The target is a bacterial protein annotated as containing a putative restriction endonuclease domain, and the sequence used here may be just one domain of it.

Target sequence: MGEGPGYWPAAPDLVVEVMSPSDRLTPVAKKVRDWLEAGTRIVIVVNSRRRNVTVHKPDEEPTIPTEEDTLDGGDVVPGWEMPVKNIFN

The binder is a nanobody of 119 residues, numbered sequentially along the chain rather than by an antibody scheme.

Starting sequence: QVQLQESGGGLVQAGGSLRLSCAASGIAISINDMAWYRQTPGKQRERIAIIYSSGRIDYVDSVKGRFTISRDDAKNTMYLQMNSLIPEDTAVYYCNLIHSTPKRMLIFWGRGTQVTVSS

Modelled complex:
């Protein structure tokens, strides 16, 4: 499988990117920007070391829920929910 | 290029049947989770059936016993057989594909197909 928007000519509607502890120096901001520019409506970045996530949407400041919070898909993926701590178990 | 294209919608009398298809290109359906959602005007989409890559299938209660999800890996196509249709089943039906690896999850939608059930 390829990576990033160049591999997927039709952008996915939602992306979850998982950072491994060995990938924590990866330039995540560029990946997020590339997905959003390609038309992706939500990009969720999972930080395994910190056990939290960062949620990116077009033209909005990112939000950083913690392990006690629950992600949801909003209008993009209605009814989709994911407790942050379940991602890490 | 990943694309999902729904077909098989249309007008049908209450009590009738339809079979929806979702043809996928650019990605193999056999290794991904796929689902059918539906949406009526003014409401959020709801997932009504899902077939996991493992082959496990789940339905919401409102369609159990009437709808059957399946897939044909050789044709790279998912189906929804809808029997005993009622006017409340009228909606736009959407194909959904979830591609997951340990590193990444990607969610794709089809463009939808209209199903209208007349009384």
């Amino acid at each position: 499988m390829g990576e990033g928007p160049g591999y997927w000519p039709a952008a996915p509607d939602l992306v979850v990117e998982v950072m491994s502890p060995s990938d924590r120096l990866t330039p995540v901001a560029k990946k997020v920007r590339d997905w959003l520019e390609a038309g992706t409506r939500i990009v969720i970045v999972v930080n395994s070391r910190r056990r939290n996530v960062t949620v990116h949407k077009p033209d909005e400041e990112p939000t950083i829920p913690t392990e006690e919070d629950t992600l949801d898909g909003g209008d993009v993926v209605p009814g989709w929910e994911m407790p942050v701590k379940n991602i890490f178990n | 290029q990943v694309q999902l294209q729904e077909s098989g919608g249309g007008l049908v009398q209450a009590g009738g049947s339809l079979r929806l298809s979702c043809a996928a290109s650019g990605i193999a359906i056999s290794i991904n989770d796929m689902a059918w959602y539906r949406q009526t005007p003014g409401k959020q989409r709801e997932r009504i059936a899902i077939i996991y890559s493992s082959g496990r299938i789940d339905y919401v209660d409102s369609v159990k016993g009437r709808f059957t999800i399946s897939r044909d890996d050789a044709k790279n196509t998912m189906y929804l057989q809808m029997n005993s249709l009622i006017p409340e089943d009228t909606a736009v039906y959407y194909c959904n594909l979830i591609h997951s690896t340990p590193k990444r999850m990607l969610i794709f939608w089809g463009r939808g197909t209209q199903v209208t059930v007349s009384s």

The site centres on a target strand running from D13 to V18. Around it lie a loop carrying W8 to P12, helix residues K31 and W35, and a loop spanning V76 to W80. The nanobody's CDR3 lies along the strand, pairing backbone to backbone. Nothing here is measured: all structures and effects on binding are model predictions. Each candidate is compared with the parent sequence, meaning the best design so far.

Should we prioritize K103Y with I107W when choosing binders to make? In CDR3, K103 makes a backbone hydrogen bond to target V18 and sits near the like charge of target K31. Binder I107 pairs with the backbone of target D13 and L14 and packs against L14.

Prediction: No, deprioritize it; binding falls. The model cannot place this candidate with confidence. Two large rings may disturb the strand pairing, but we cannot tell which is responsible.

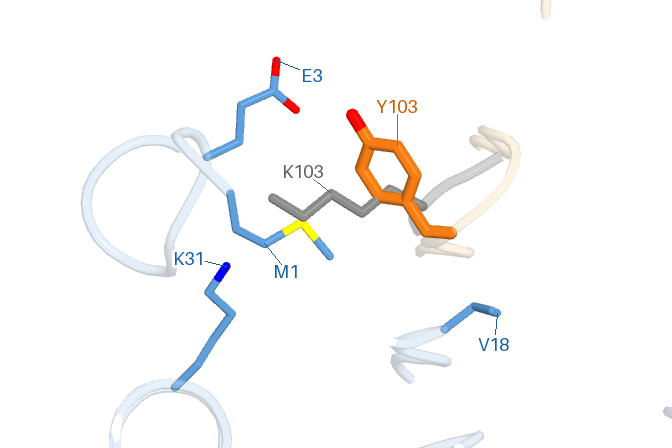
K103Y near target M1, E3, V18 and K31, with the old side chain gray, the new one orange and target residues blue. Each close-up shows one of several predicted models, with close polar atoms joined by dashes; only those that persist from model to model count as bonds in the text.

Does R56S enhance binding to the target? Binder R56 lies in CDR2 and has no lasting contact with it.

Prediction: No, binding is essentially unaltered. Serine makes no lasting contact either, so the position probably lies outside the interface. The parent sequence stays.

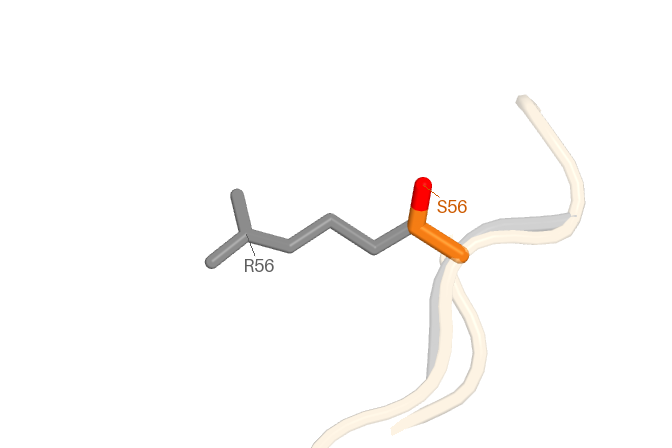
R56S, with no target residue near enough to be drawn.

If P102N, L106I and F108Y were made together, would binding suffer? Within CDR3, P102 grazes target V18, L106 nestles among target W8, P12, V15 and W35, and F108 rests on target P12.

Prediction: Yes, binding would suffer. No reliable bound structure emerges. Position 106 is a natural suspect given its enclosed setting, though this candidate alone cannot show that.

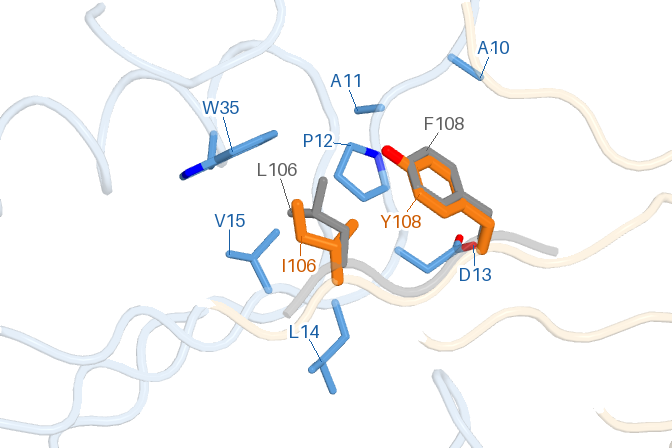
L106I and F108Y beside target A10 to V15 and W35.

Does L106I on its own outperform the parent sequence? It replaces the leucine in the hydrophobic pocket formed by target W8, P12, V15 and W35.

Prediction: No, it underperforms, and its placement is uncertain. Isoleucine is as large as leucine but branches closer to the backbone, so the pocket seems to read shape as well as hydrophobicity. This substitution could suffice to explain the previous result.

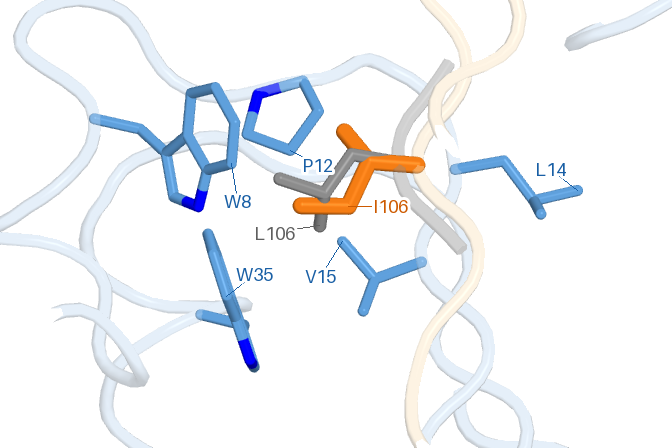
L106I among target W8, P12, L14, V15 and W35.

Do H99K, L106F and F108V reduce how well the binder holds on? These CDR3 positions touch target W8, the leucine pocket and target P12, respectively.

Prediction: Yes, the hold is reduced, with no dependable binding arrangement. Phenylalanine may crowd the pocket while the other two substitutions remove rings from the target's loop, but their effects are not separable.

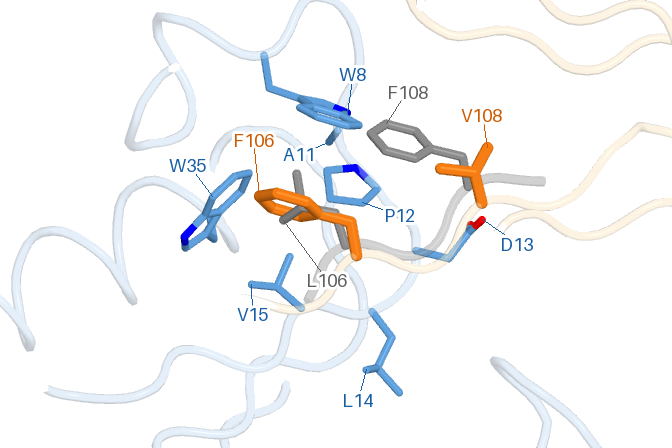
L106F and F108V near target W8, P12, V15 and W35.

Is it true that P102L, K103R and F108L would impair recognition? Binder P102 brushes target V18, K103 bonds to its backbone, and F108 covers target P12.

Prediction: True, recognition would be impaired. The docking is too uncertain to read contacts from. Arginine keeps a positive charge near target K31 and leucine gives up a flat ring, though neither is an established cause.

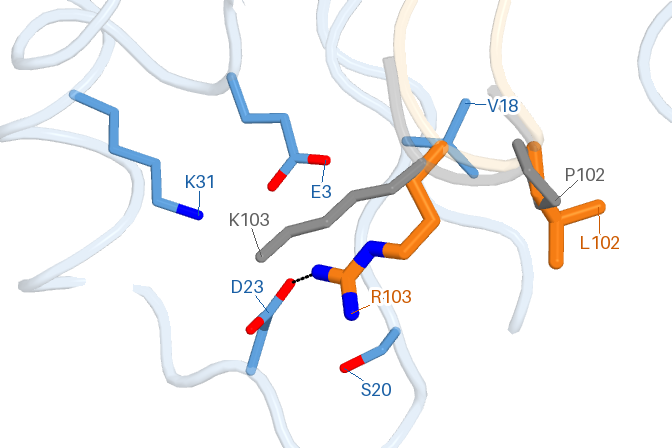
K103R and P102L near target E3, V18, S20, D23 and K31.

Should we put R104Q with F108Y high on our list? In CDR3, R104 packs against target E3, E17 and W35 and forms a salt bridge with E17, but also lies close to positively charged target K31. Binder F108 touches target P12.

Prediction: Yes, prioritize it; binding rises. Q104 packs against and hydrogen bonds to target E17, while Y108 reaches target A11 as well as P12. A neutral amide plausibly satisfies E17 without repelling K31, although either substitution could supply the gain. Both enter the parent sequence.

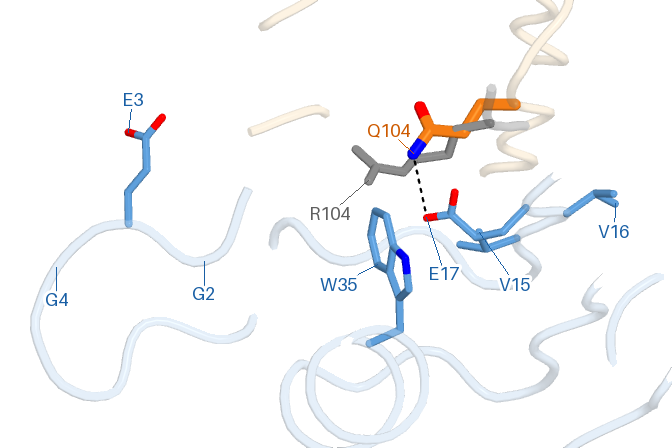
R104Q beside target G2, E3, E17 and W35.

Does M105F strengthen binding? This CDR3 methionine pairs with the backbone of target V16 and packs against target V16 and W80.

Prediction: No, it reduces binding, and the model finds no convincing placement. A rigid ring may fit less easily than flexible methionine with the present neighbours.

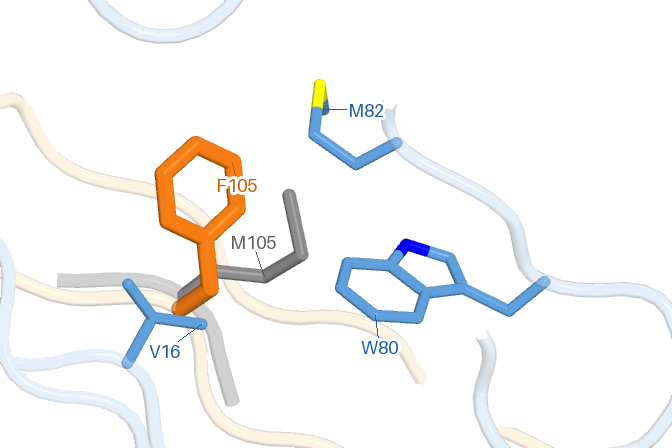
M105F near target V16, W80 and M82.

Would binding suffer under P102A and Y108F? Binder P102 only skims target V18, and Y108 lies against target A11 and P12.

Prediction: No, it would hold about steady. A102 still skims V18, and F108 keeps P12 but loses A11. Elsewhere, binder I27 and H99 pick up target W8, and K103 picks up target M1. The tyrosine hydroxyl seems dispensable, which hints that R104Q drove the earlier gain. The parent sequence is kept.

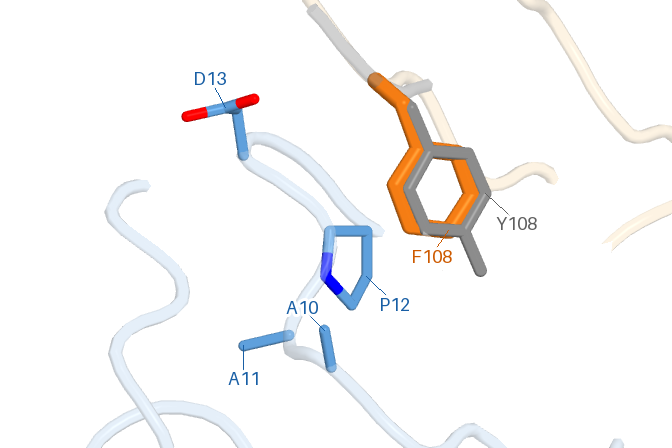
Y108F alongside target A10, A11, P12 and D13.

Does K103S with Y108R outperform the parent sequence? Binder K103 supplies the backbone bond to target V18, and Y108 covers target A11 and P12.

Prediction: No, it underperforms by a wide margin, with no trustworthy complex. A charged arginine probably suits that nonpolar patch poorly, and shortening the lysine may add to the loss.

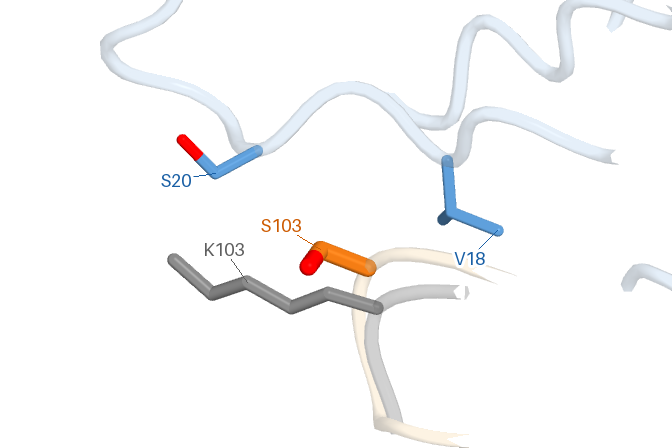
K103S near target V18 and S20.

Does L106V loosen the binder's hold? In the current parent sequence, L106 packs against target P12, V15 and W35.

Prediction: Yes, the hold is reduced, and the binder's position is in doubt. Valine is shorter than leucine and branches early like isoleucine, so it probably fills the pocket poorly.

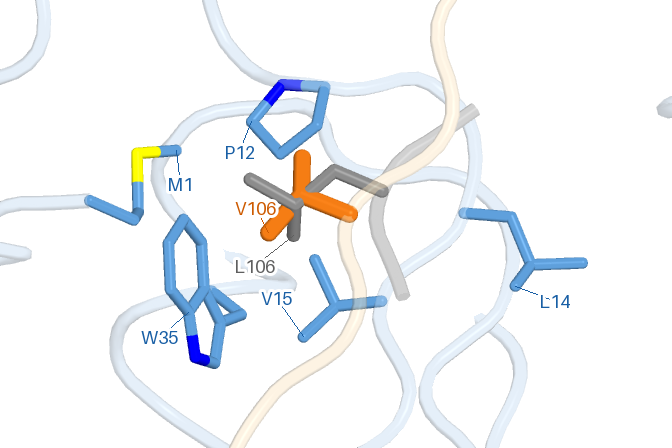
L106V among target M1, P12, L14, V15 and W35.

Would P102T with I107T impair recognition? Binder P102 is in slight contact with target V18, while I107 pairs with the target strand and now packs against target L14, V77 and W80.

Prediction: Yes, recognition would be impaired. The model settles on no clear arrangement. A small polar threonine at 107 may leave this hydrophobic surface poorly covered, though P102T could contribute.

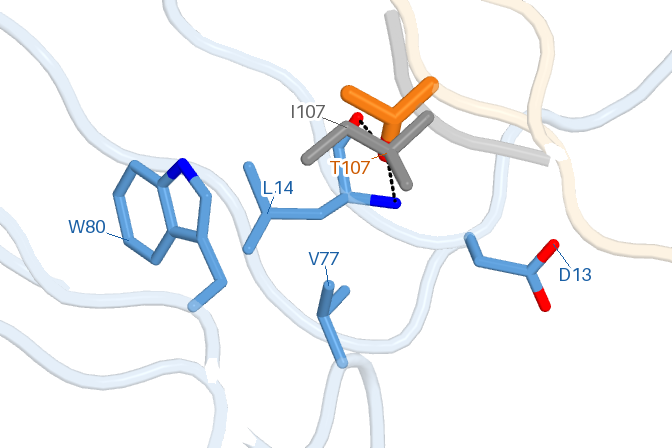
I107T near target D13, L14, V77 and W80.

Should we prioritize M105F, I107Y and Y108W together? Binder M105 touches target V16 and W80, I107 touches target L14, V77 and W80, and Y108 touches target A11 and P12.

Prediction: Yes, prioritize it; binding rises. The backbone pairing survives, with F105 packing on target V16 and V18, and Y107 on target L14 and W80. Binder W108 spans target W8, A11 and P12 and hydrogen bonds to the backbone of A10. Binder V2 gains target P9, and I27 and H99 gain target W8, while W109 loses a bond to the backbone of target V76.

Broader aromatic coverage may explain the gain. M105F was unfavorable alone, so its partners either accommodate it or outweigh its cost. All three carry forward.

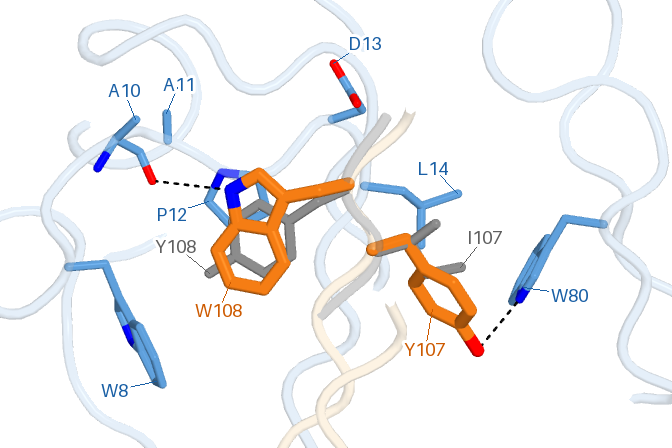
I107Y and Y108W against target W8, A10 to L14 and W80.

Does K103P enhance binding? Binder K103 currently packs against target M1 and bonds to the backbone of target V18.

Prediction: No, it reduces binding. Proline keeps the backbone bond and packs on V18, and binder Q44 gains target G79, but position 103 no longer touches M1. That loss or a stiffer backbone may be the cost; the contacts do not settle it.

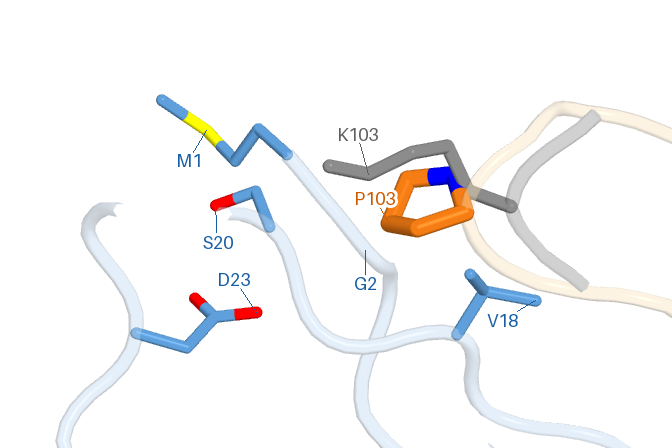
K103P near target M1, G2, V18, S20 and D23.

If Q104R, F105M and W108F restored the starting residues, would binding suffer? Binder Q104 packs on target G2, E3 and E17, hydrogen bonding to E17 and the E3 backbone. Binder F105 touches target V16 and V18, and W108 spreads across the target's W8 loop.

Prediction: Yes, binding would suffer. R104 regains the salt bridge to target E17 along with its closeness to K31. M105 keeps only target V16, and F108 only target P12. Binder R45 gains a backbone bond to target G79, while V2 leaves target P9. The salt bridge apparently cannot repay the combined losses.

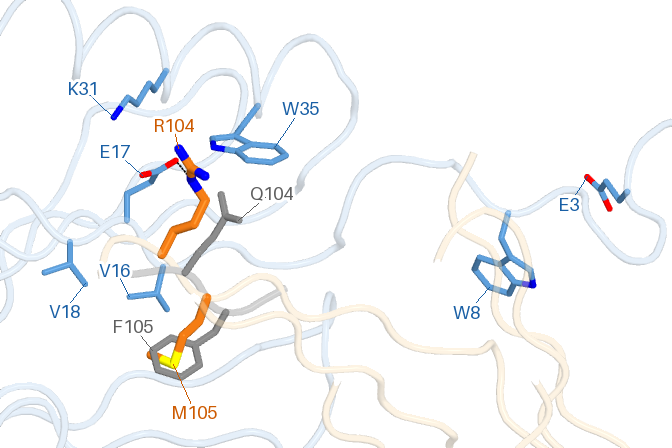
Q104R and F105M near target E3, V16, E17, V18, K31 and W35.

Does the combination of I27T, L106K and Y107H outperform the parent sequence? In CDR1, I27 packs on target W8. Binder L106 fills its pocket, and Y107 pairs with the strand while covering target L14 and W80.

Prediction: No, it falls far short, and no credible complex results. All three make hydrophobic contacts more polar. Burying lysine in the pocket is probably especially costly, though it is not tested alone.

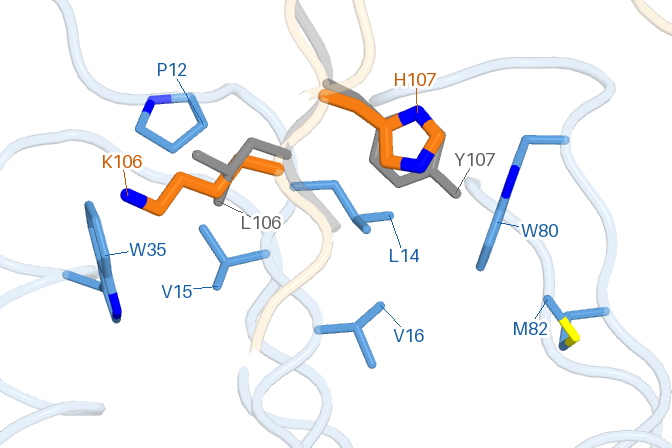
L106K and Y107H near target P12, L14, V15, W35 and W80.

Do H99W and Q104Y reduce the binder's hold? Binder H99 rests on target W8, and Q104 hydrogen bonds to target E17 and the E3 backbone.

Prediction: Yes, the hold is greatly reduced. W99 still touches target W8, while Y104 packs on target E3 and E17 and hydrogen bonds to E17 and K31. The E3 backbone bond disappears, and binder K103 leaves target M1 and lies near K31. The larger rings may shift the loop unfavorably, but these contacts hardly explain so large a drop.

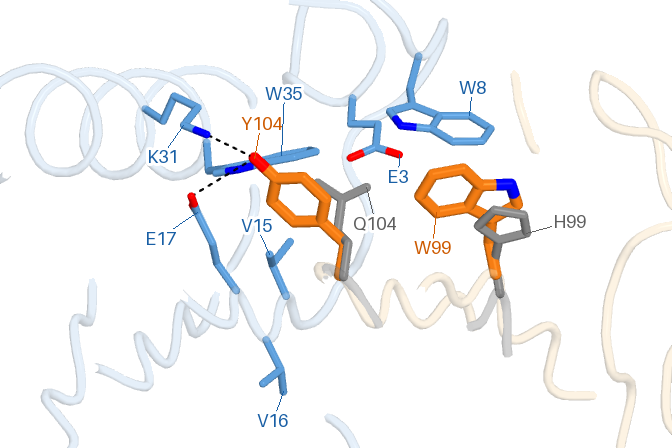
Q104Y and H99W near target E3, W8, E17, K31 and W35.

Is it true that G26V would impair recognition? This CDR1 glycine makes only glancing contact with target P9.

Prediction: Not true; recognition would improve greatly. V26 packs on target P9, and binder I27 joins it as V2 lets go. Framework Q44 also gains a hydrogen bond to target E81. Valine likely offers the proline ring a nonpolar surface that glycine lacks, and it may also steady CDR1. The substitution is kept.

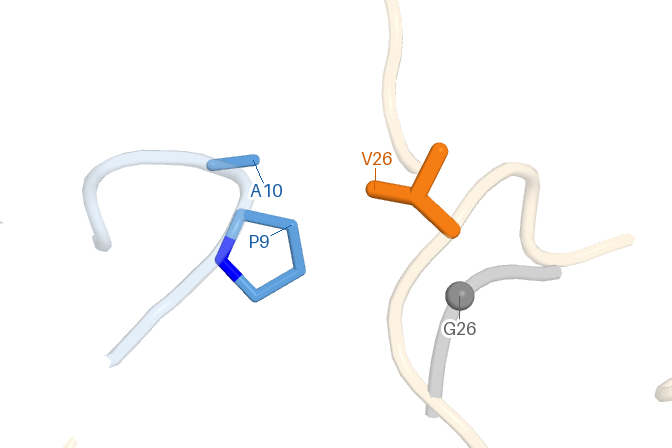
G26V beside target P9 and A10.

This candidate is the best overall, carrying G26V, R104Q, M105F, I107Y and F108W relative to the start. It is predicted to bind far better than the starting design, with a confidently modelled interface.

Final sequence: QVQLQESGGGLVQAGGSLRLSCAASVIAISINDMAWYRQTPGKQRERIAIIYSSGRIDYVDSVKGRFTISRDDAKNTMYLQMNSLIPEDTAVYYCNLIHSTPKQFLYWWGRGTQVTVSS

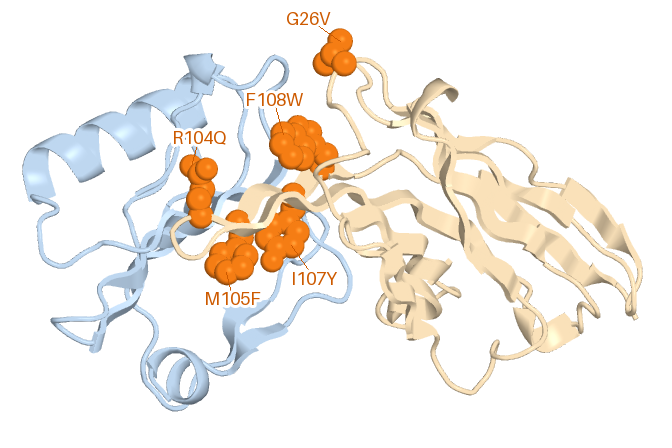
The final complex, with the target pale blue, the binder pale orange and side chains that differ from the start as orange spheres.

So what does this target want? The predictions favor a CDR3 that pairs with the target strand through positions 103, 105 and 107, with leucine at 106 in the pocket of target W8, P12, V15 and W35. They favor keeping lysine at 103 and a neutral glutamine at 104, facing target E17 near K31. F105, Y107 and W108 are favored as a set, covering target V16, L14 and the W8 loop. Binder V26 and I27 supply nonpolar contact with target P9, I27 and H99 meet target W8, and framework W109 lies against target D13 and V76 to P78.

The predictions argue against replacing L106, even with a close relative, against proline at 103, and against F105 without its partners. With less certainty, since these come in combinations, they disfavor small polar residues at 107, charge or loss of the ring at 108, and larger rings at 99 and 104 together.